The target is a ketosteroid isomerase-like protein from Nocardioidaceae, with this sequence: MSSVTLTRYYAAVDAGDLDGAMALLAPDVRSAILLPGRAVRGEDRQALRDYLTGRGDVVRRHVPLRQTTDGDLEFVYGKVVEDEGTTTGYFLASVRIDEAGLIAAYQVAFDTELSLLPDA

Its binding site combines a strand, the flanking loops and a neighbouring helix. The binder is a nanobody that starts as: QVQLVESGGGLVQPGGSLRLSCAASGFTFSEYVMNWVRQPPGKGLEWVSGISTNSKLLTYADSVEGRFTIIRDNDKKMVYLQMTSLKTEDTAVYYCARYKNMFQGHKLYHEGQGTQVTVSS

Predicted starting complex, target first:
């Protein structure tokens, strides 16, 4: 299965290509980023740029582990690996793709402890 | 001189509402992320909510999401916290705080005197 739009988004983010990442988002994309203890909600794509730049200088990779699509929805289960190669969390991300092929809504939930998958 | 002056606290019953205000001066308000933090009786500071410079990115602690709304007015150099469905657990001194980035606020502090919110049981 080829990359879905969501995995292209993460690849651009991880490469530091924020302009490329923003090009995959609808201008009015709505977002919910659900972290342990807090919810982060954005009302447009600039909000997502601000979120990404506000996280500091940590090098992050979003590592997709499972993915599927259903109509105009894409789902990615994955993990985040940071600077030292340390896995810092596991995520389920979901997006709706609009008729222009852009991410119009984005949800992600993180858990720092539970991997759904057996040891690799 | 940086000043943050909180107001609007008071005594309310559970289920009640309050709107807190924070007046800012002595810095370029529109360049800072603004937050609310609180100190419950006998406890340390807890982060409550944050708002980006253009109001398009909002953050809330799980304990207040759905009940509290953070609002800013850059022209008036004000930040507000609209609180609804108040619970006794919301009793605290509330402070506003400024940060350079949305997530730098993990180190909690305050600069103003705060405003007391008491939700009576």

Numbering is sequential along each chain, with no antibody scheme. The site's strand spans target Arg38 to Gly42, and its helical part Gln46 to Arg55. All structures and binding effects here are computed predictions, not laboratory measurements. Each variant is made from, and compared with, the best design so far, called the reference.

Binder Lys56 forms a backbone hydrogen bond and a salt bridge with target Glu43 and rests against Asp44. Claim: swapping Lys56 to Arg makes a better binder. Agree or disagree?

Result: Disagree; predicted binding is far worse. No reliable pose emerges. Arginine keeps the charge, so its bulkier tip may be the difficulty.

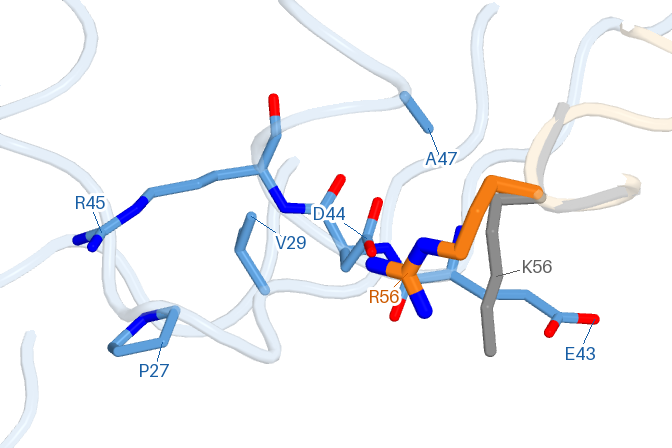
Lys56 to Arg near target Glu43 and Asp44, with the old side chain gray, the new one orange and target residues blue. Dashes in these pictures mark polar contacts in a single prediction; the text counts only contacts that most of the models share.

Binder Leu58 shares a backbone hydrogen bond with target Arg41. Would swapping Leu58 to Asn hurt binding?

Result: Yes, it is predicted to hurt badly. The binder's placement becomes uncertain, perhaps because asparagine is less suited to the extended backbone that strand pairing needs.

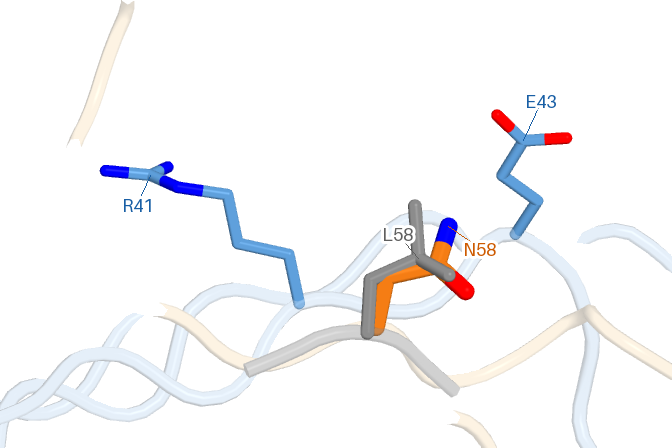
Leu58 to Asn beside target Arg41 and Glu43.

Binder Lys56 meets target Glu43 and Asp44, while binder Phe103 lies against target Arg38, Val40, Tyr51 and Gly54. Is Lys56 to Tyr with Phe103 to Trp a gain or a loss?

Result: A large predicted loss, with no dependable pose. A missing salt bridge or the extra bulk could be responsible, but the swaps cannot be separated.

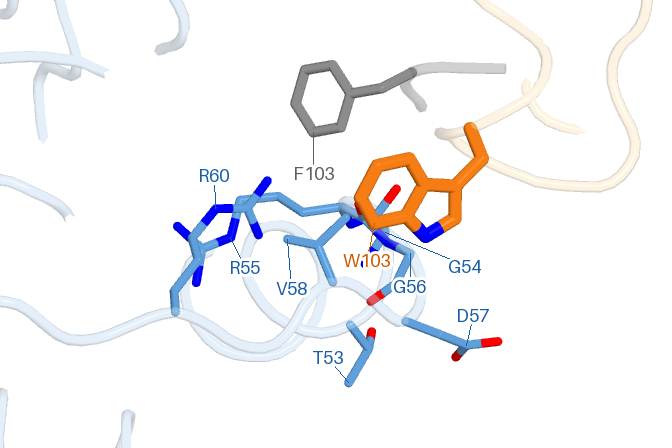
Phe103 to Trp near target Gly54 and Arg55.

Binder Asn54 has no lasting contact with the target. Claim: Asn54 to Asp improves on the reference. Agree or disagree?

Result: Disagree; it is expected to bind far worse. The pose is unresolved, though the new negative charge may be repelled by nearby target Asp50.

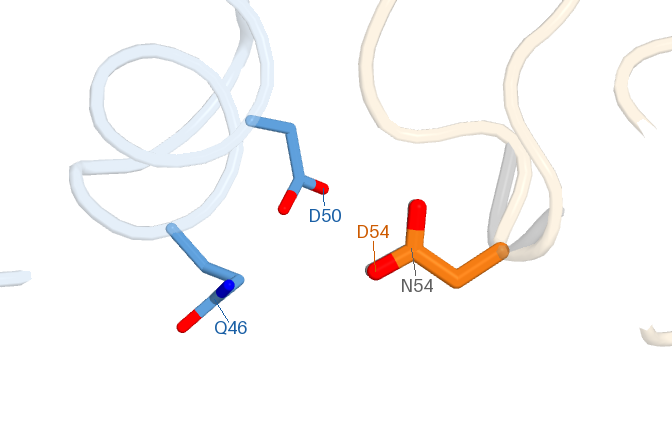
Asn54 to Asp near target Gln46 and Asp50.

At the same unengaged position, would Asn54 to Ser hurt binding?

Result: No, the prediction shows no real effect, and the reference stays. Ser54 hydrogen-bonds to target Asp50, while binder Lys56 gains contact with target Ala47, and binder Thr59 with target Arg38. Added contacts need not mean a better design.

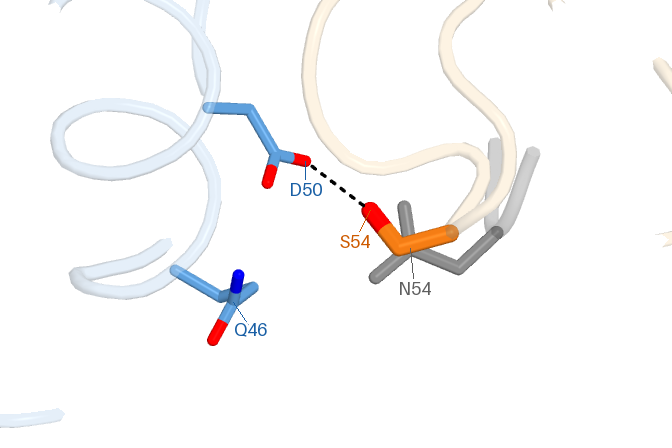
Asn54 to Ser near target Gln46 and Asp50.

Binder His106 also lacks a steady partner on the target. Is His106 to Tyr a gain or a loss?

Result: A predicted loss. The tyrosine only grazes target Arg38, which does not explain the decline.

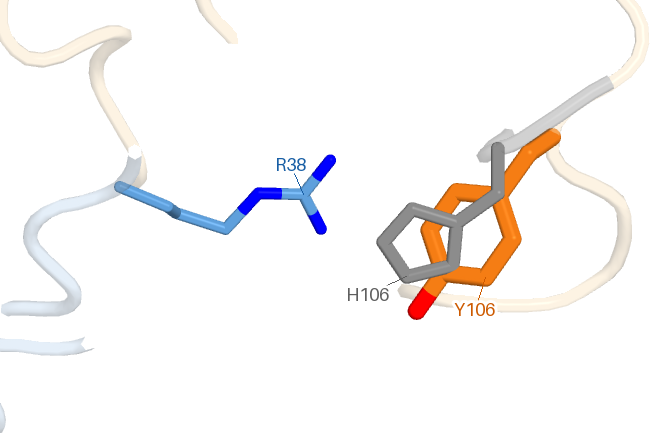
His106 to Tyr beside target Arg38.

Binder Leu57 nestles between strand and helix, against target Val40, Ala47, Asp50 and Tyr51. Binder Thr59 also touches that valine. Claim: Leu57 to Met with Thr59 to Trp binds better. Agree or disagree?

Result: Disagree; modelled binding is worse, and no clear pose emerges. The longer chain and large ring may crowd this patch, though neither can be blamed alone.

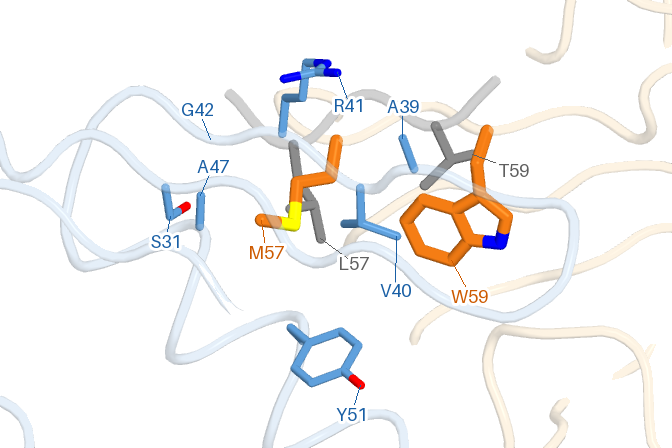
Leu57 to Met and Thr59 to Trp around target Val40, Ala47 and Tyr51.

Binder Phe103 leans on target Arg38, Val40, Tyr51 and Gly54. Would Phe103 to Tyr hurt binding?

Result: Yes, it is predicted to hurt. The pose is uncertain; the added hydroxyl may be costly to bury without a hydrogen-bond partner.

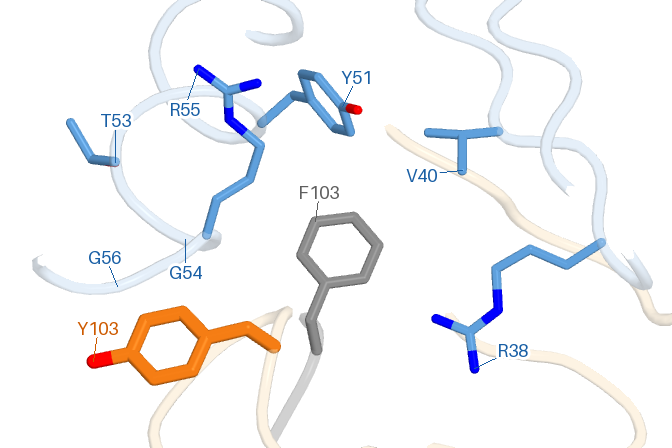
Phe103 to Tyr among target Arg38, Val40, Tyr51 and Gly54.

Return to binder Leu57, seated against target Val40, Ala47, Asp50 and Tyr51. Is Leu57 to His a gain or a loss?

Result: A large computed loss, without a trustworthy pose. A flat, polar ring probably suits this mostly nonpolar seat poorly.

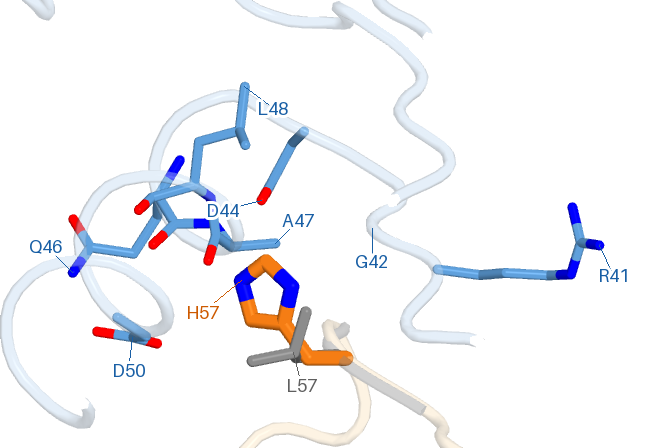
Leu57 to His near target Ala47 and Asp50.

Binder Gly105 makes no regular contact with the target. Claim: Gly105 to Asp beats the reference. Agree or disagree?

Result: Agree, it is predicted to bind better and becomes the reference. Asp105 has no steady contact either, so the cause is unclear. Longer-range attraction to target Arg38 is one possibility.

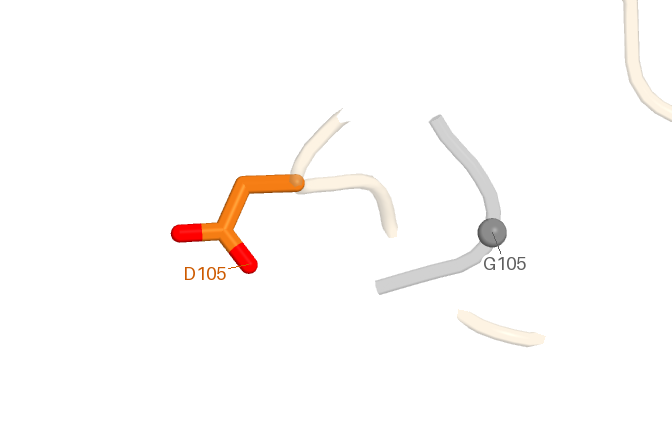
Gly105 to Asp, with no target residue close enough to draw.

Binder Ser55 has no consistent target contact, and binder Leu58 bonds to target Arg41 backbone to backbone. Would Ser55 to Gly with Leu58 to Lys hurt binding?

Result: No, the pair is predicted to help, and both swaps carry forward. Lys58 keeps the backbone bond and adds a salt bridge to target Glu43. Gly55 stays unengaged but might ease a turn in the loop, so either swap could contribute.

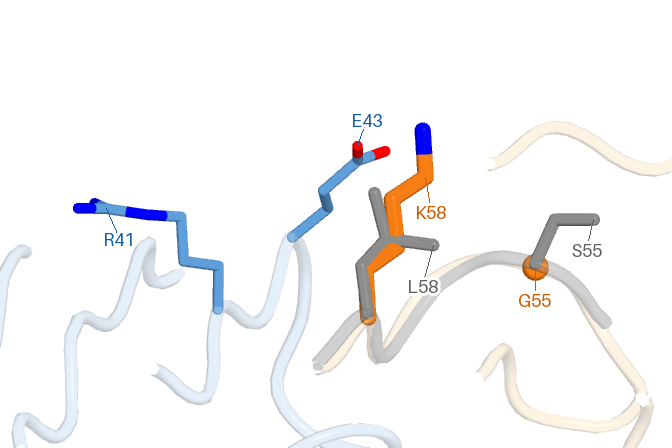
Leu58 to Lys and Ser55 to Gly, with target Arg41 and Glu43.

Binder Lys58 now holds target Arg41 and Glu43, while binder Leu57 still meets target Val40, Ala47, Asp50 and Tyr51. Is Leu57 to Val with Lys58 to Leu a gain or a loss?

Result: A large predicted loss, in a different pose. Val57 misses target Ala47 while keeping the other partners, and Leu58 holds nothing steadily. Shorter reach and the lost salt bridge may both matter.

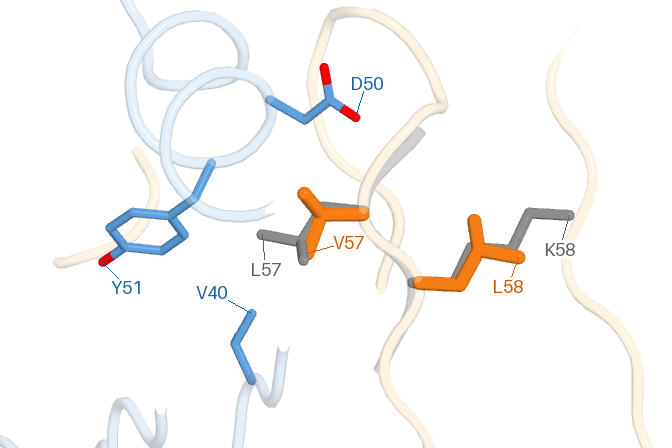
Leu57 to Val and Lys58 to Leu, with target Val40, Asp50 and Tyr51.

The reference retains Leu57 in that seat between the target's strand and helix. Claim: Leu57 to Tyr makes a better binder. Agree or disagree?

Result: Disagree; computed binding is far worse. No convincing pose appears, plausibly because the ring is too large for the space.

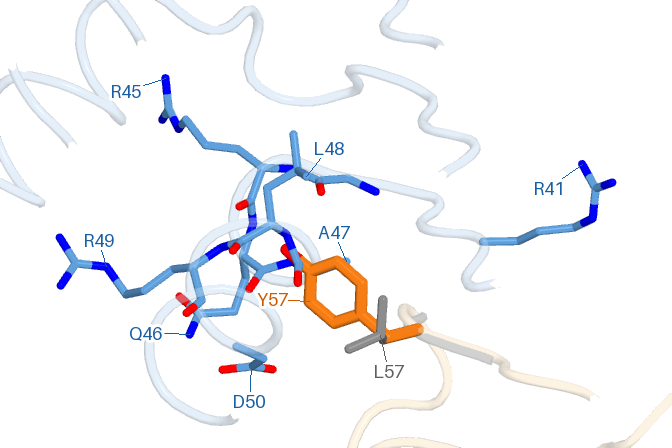
Leu57 to Tyr near target Gln46, Ala47 and Asp50.

In the current reference, binder Asp105 forms a salt bridge with target Arg38. Would Asp105 to Met hurt binding?

Result: Yes, it is expected to hurt. Methionine merely brushes that arginine. Since aspartate also outperforms glycine, negative charge is probably what helps here.

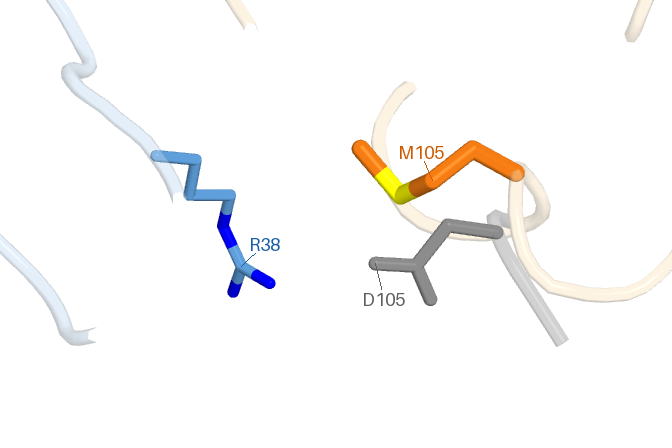
Asp105 to Met beside target Arg38.

Binder Lys58 has its backbone bond to target Arg41 and its salt bridge to Glu43. Is Lys58 to Tyr a gain or a loss?

Result: A predicted gain, making this the reference. Tyr58 preserves the backbone bond, lies against both target residues and hydrogen-bonds to Glu43. A strand-friendly residue with a broad ring and polar tip seems to offer more than lysine's charge.

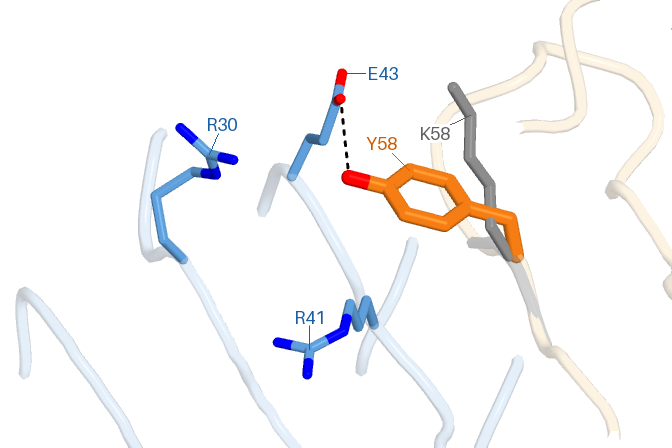
Lys58 to Tyr near target Arg30, Arg41 and Glu43.

Binder Thr59 touches target Val40, while binder Gln104 has no stable target contact. Claim: Thr59 to Met with Gln104 to Glu binds better. Agree or disagree?

Result: Agree, modelled binding improves, and both swaps enter the reference. Met59 reaches target Arg38 as well as Val40, while Glu104 remains unengaged. Binder Phe103 trades target Arg38 for Arg55, and binder Asp105 regains its salt bridge to target Arg38, absent in the preceding reference. Added packing or added negative charge could be responsible.

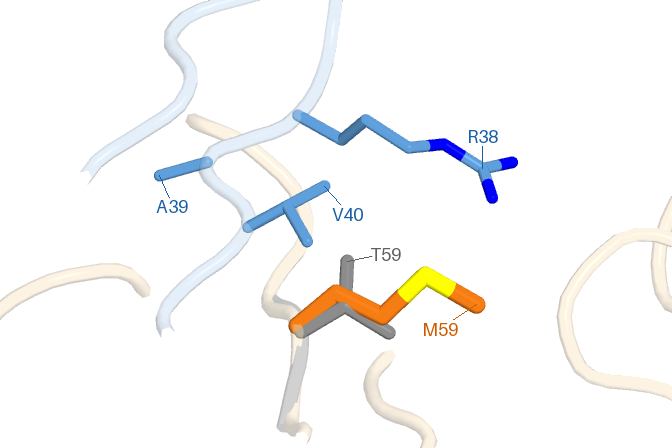
Thr59 to Met beside target Arg38, Ala39 and Val40.

Binder Met59 rests on target Arg38 and Val40. With Glu104 kept in the binder, would Met59 to Thr hurt binding?

Result: No real effect is predicted, so the reference keeps Met59. Thr59 touches only target Val40, while binder Phe103 gains target Val40 and loses Arg55. This suggests that Glu104 supplies much of the preceding gain, perhaps through attraction to the site's arginines from a distance.

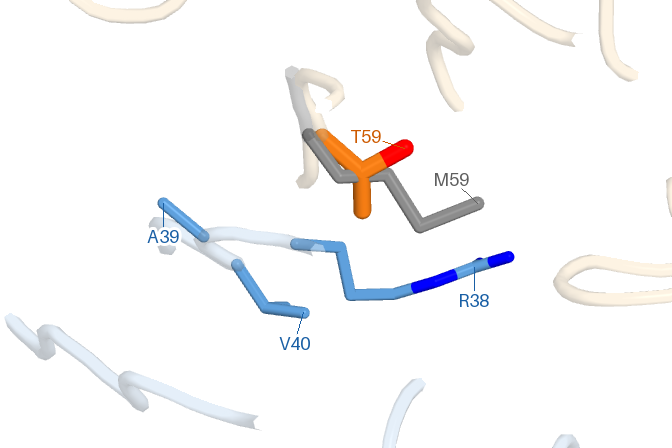
Met59 to Thr beside target Arg38, Ala39 and Val40.

The best design overall carries Ser55 to Gly, Leu58 to Tyr, Thr59 to Met, Gln104 to Glu and Gly105 to Asp. It has a confidently modelled interface and is predicted to bind far better than the start. Its sequence is: QVQLVESGGGLVQPGGSLRLSCAASGFTFSEYVMNWVRQPPGKGLEWVSGISTNGKLYMYADSVEGRFTIIRDNDKKMVYLQMTSLKTEDTAVYYCARYKNMFEDHKLYHEGQGTQVTVSS

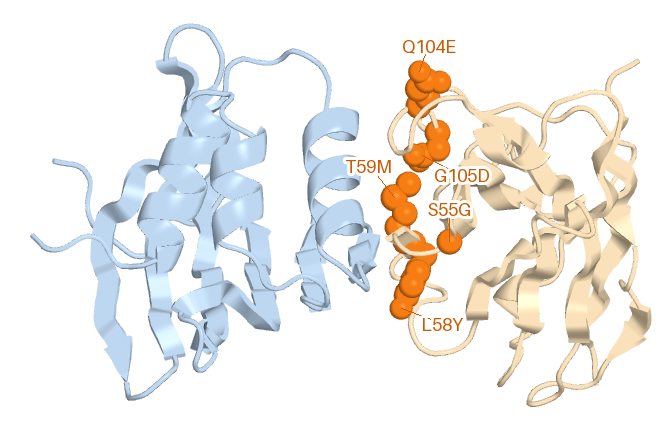
The final complex, with the target pale blue, the binder pale orange and side chains that differ from the start as orange spheres.

For this target, the predictions favor a binder whose backbone runs along the exposed strand. Binder Lys56, Tyr58, Tyr60 and Asp62 make backbone hydrogen bonds to target Glu43, Arg41, Ala39 and Gly37, respectively. Binder Trp47 against target Arg38 and the salt bridge from binder Glu65 to target Arg41 accompany this pairing, though neither is tested.

Among binder side chains, the predictions favor lysine at 56, leucine at 57 between strand and helix, tyrosine at 58 across target Arg41 and Glu43, and phenylalanine at 103 against the helix. They also favor negative charge at binder position 105 and probably 104, while 59 accepts methionine or threonine. They argue against arginine at 56, histidine or tyrosine at 57, asparagine at 58, and tyrosine at 103 or 106. Negative charge needs careful placement: it appears useful near target Arg38, but is best avoided at binder position 54, close to target Asp50.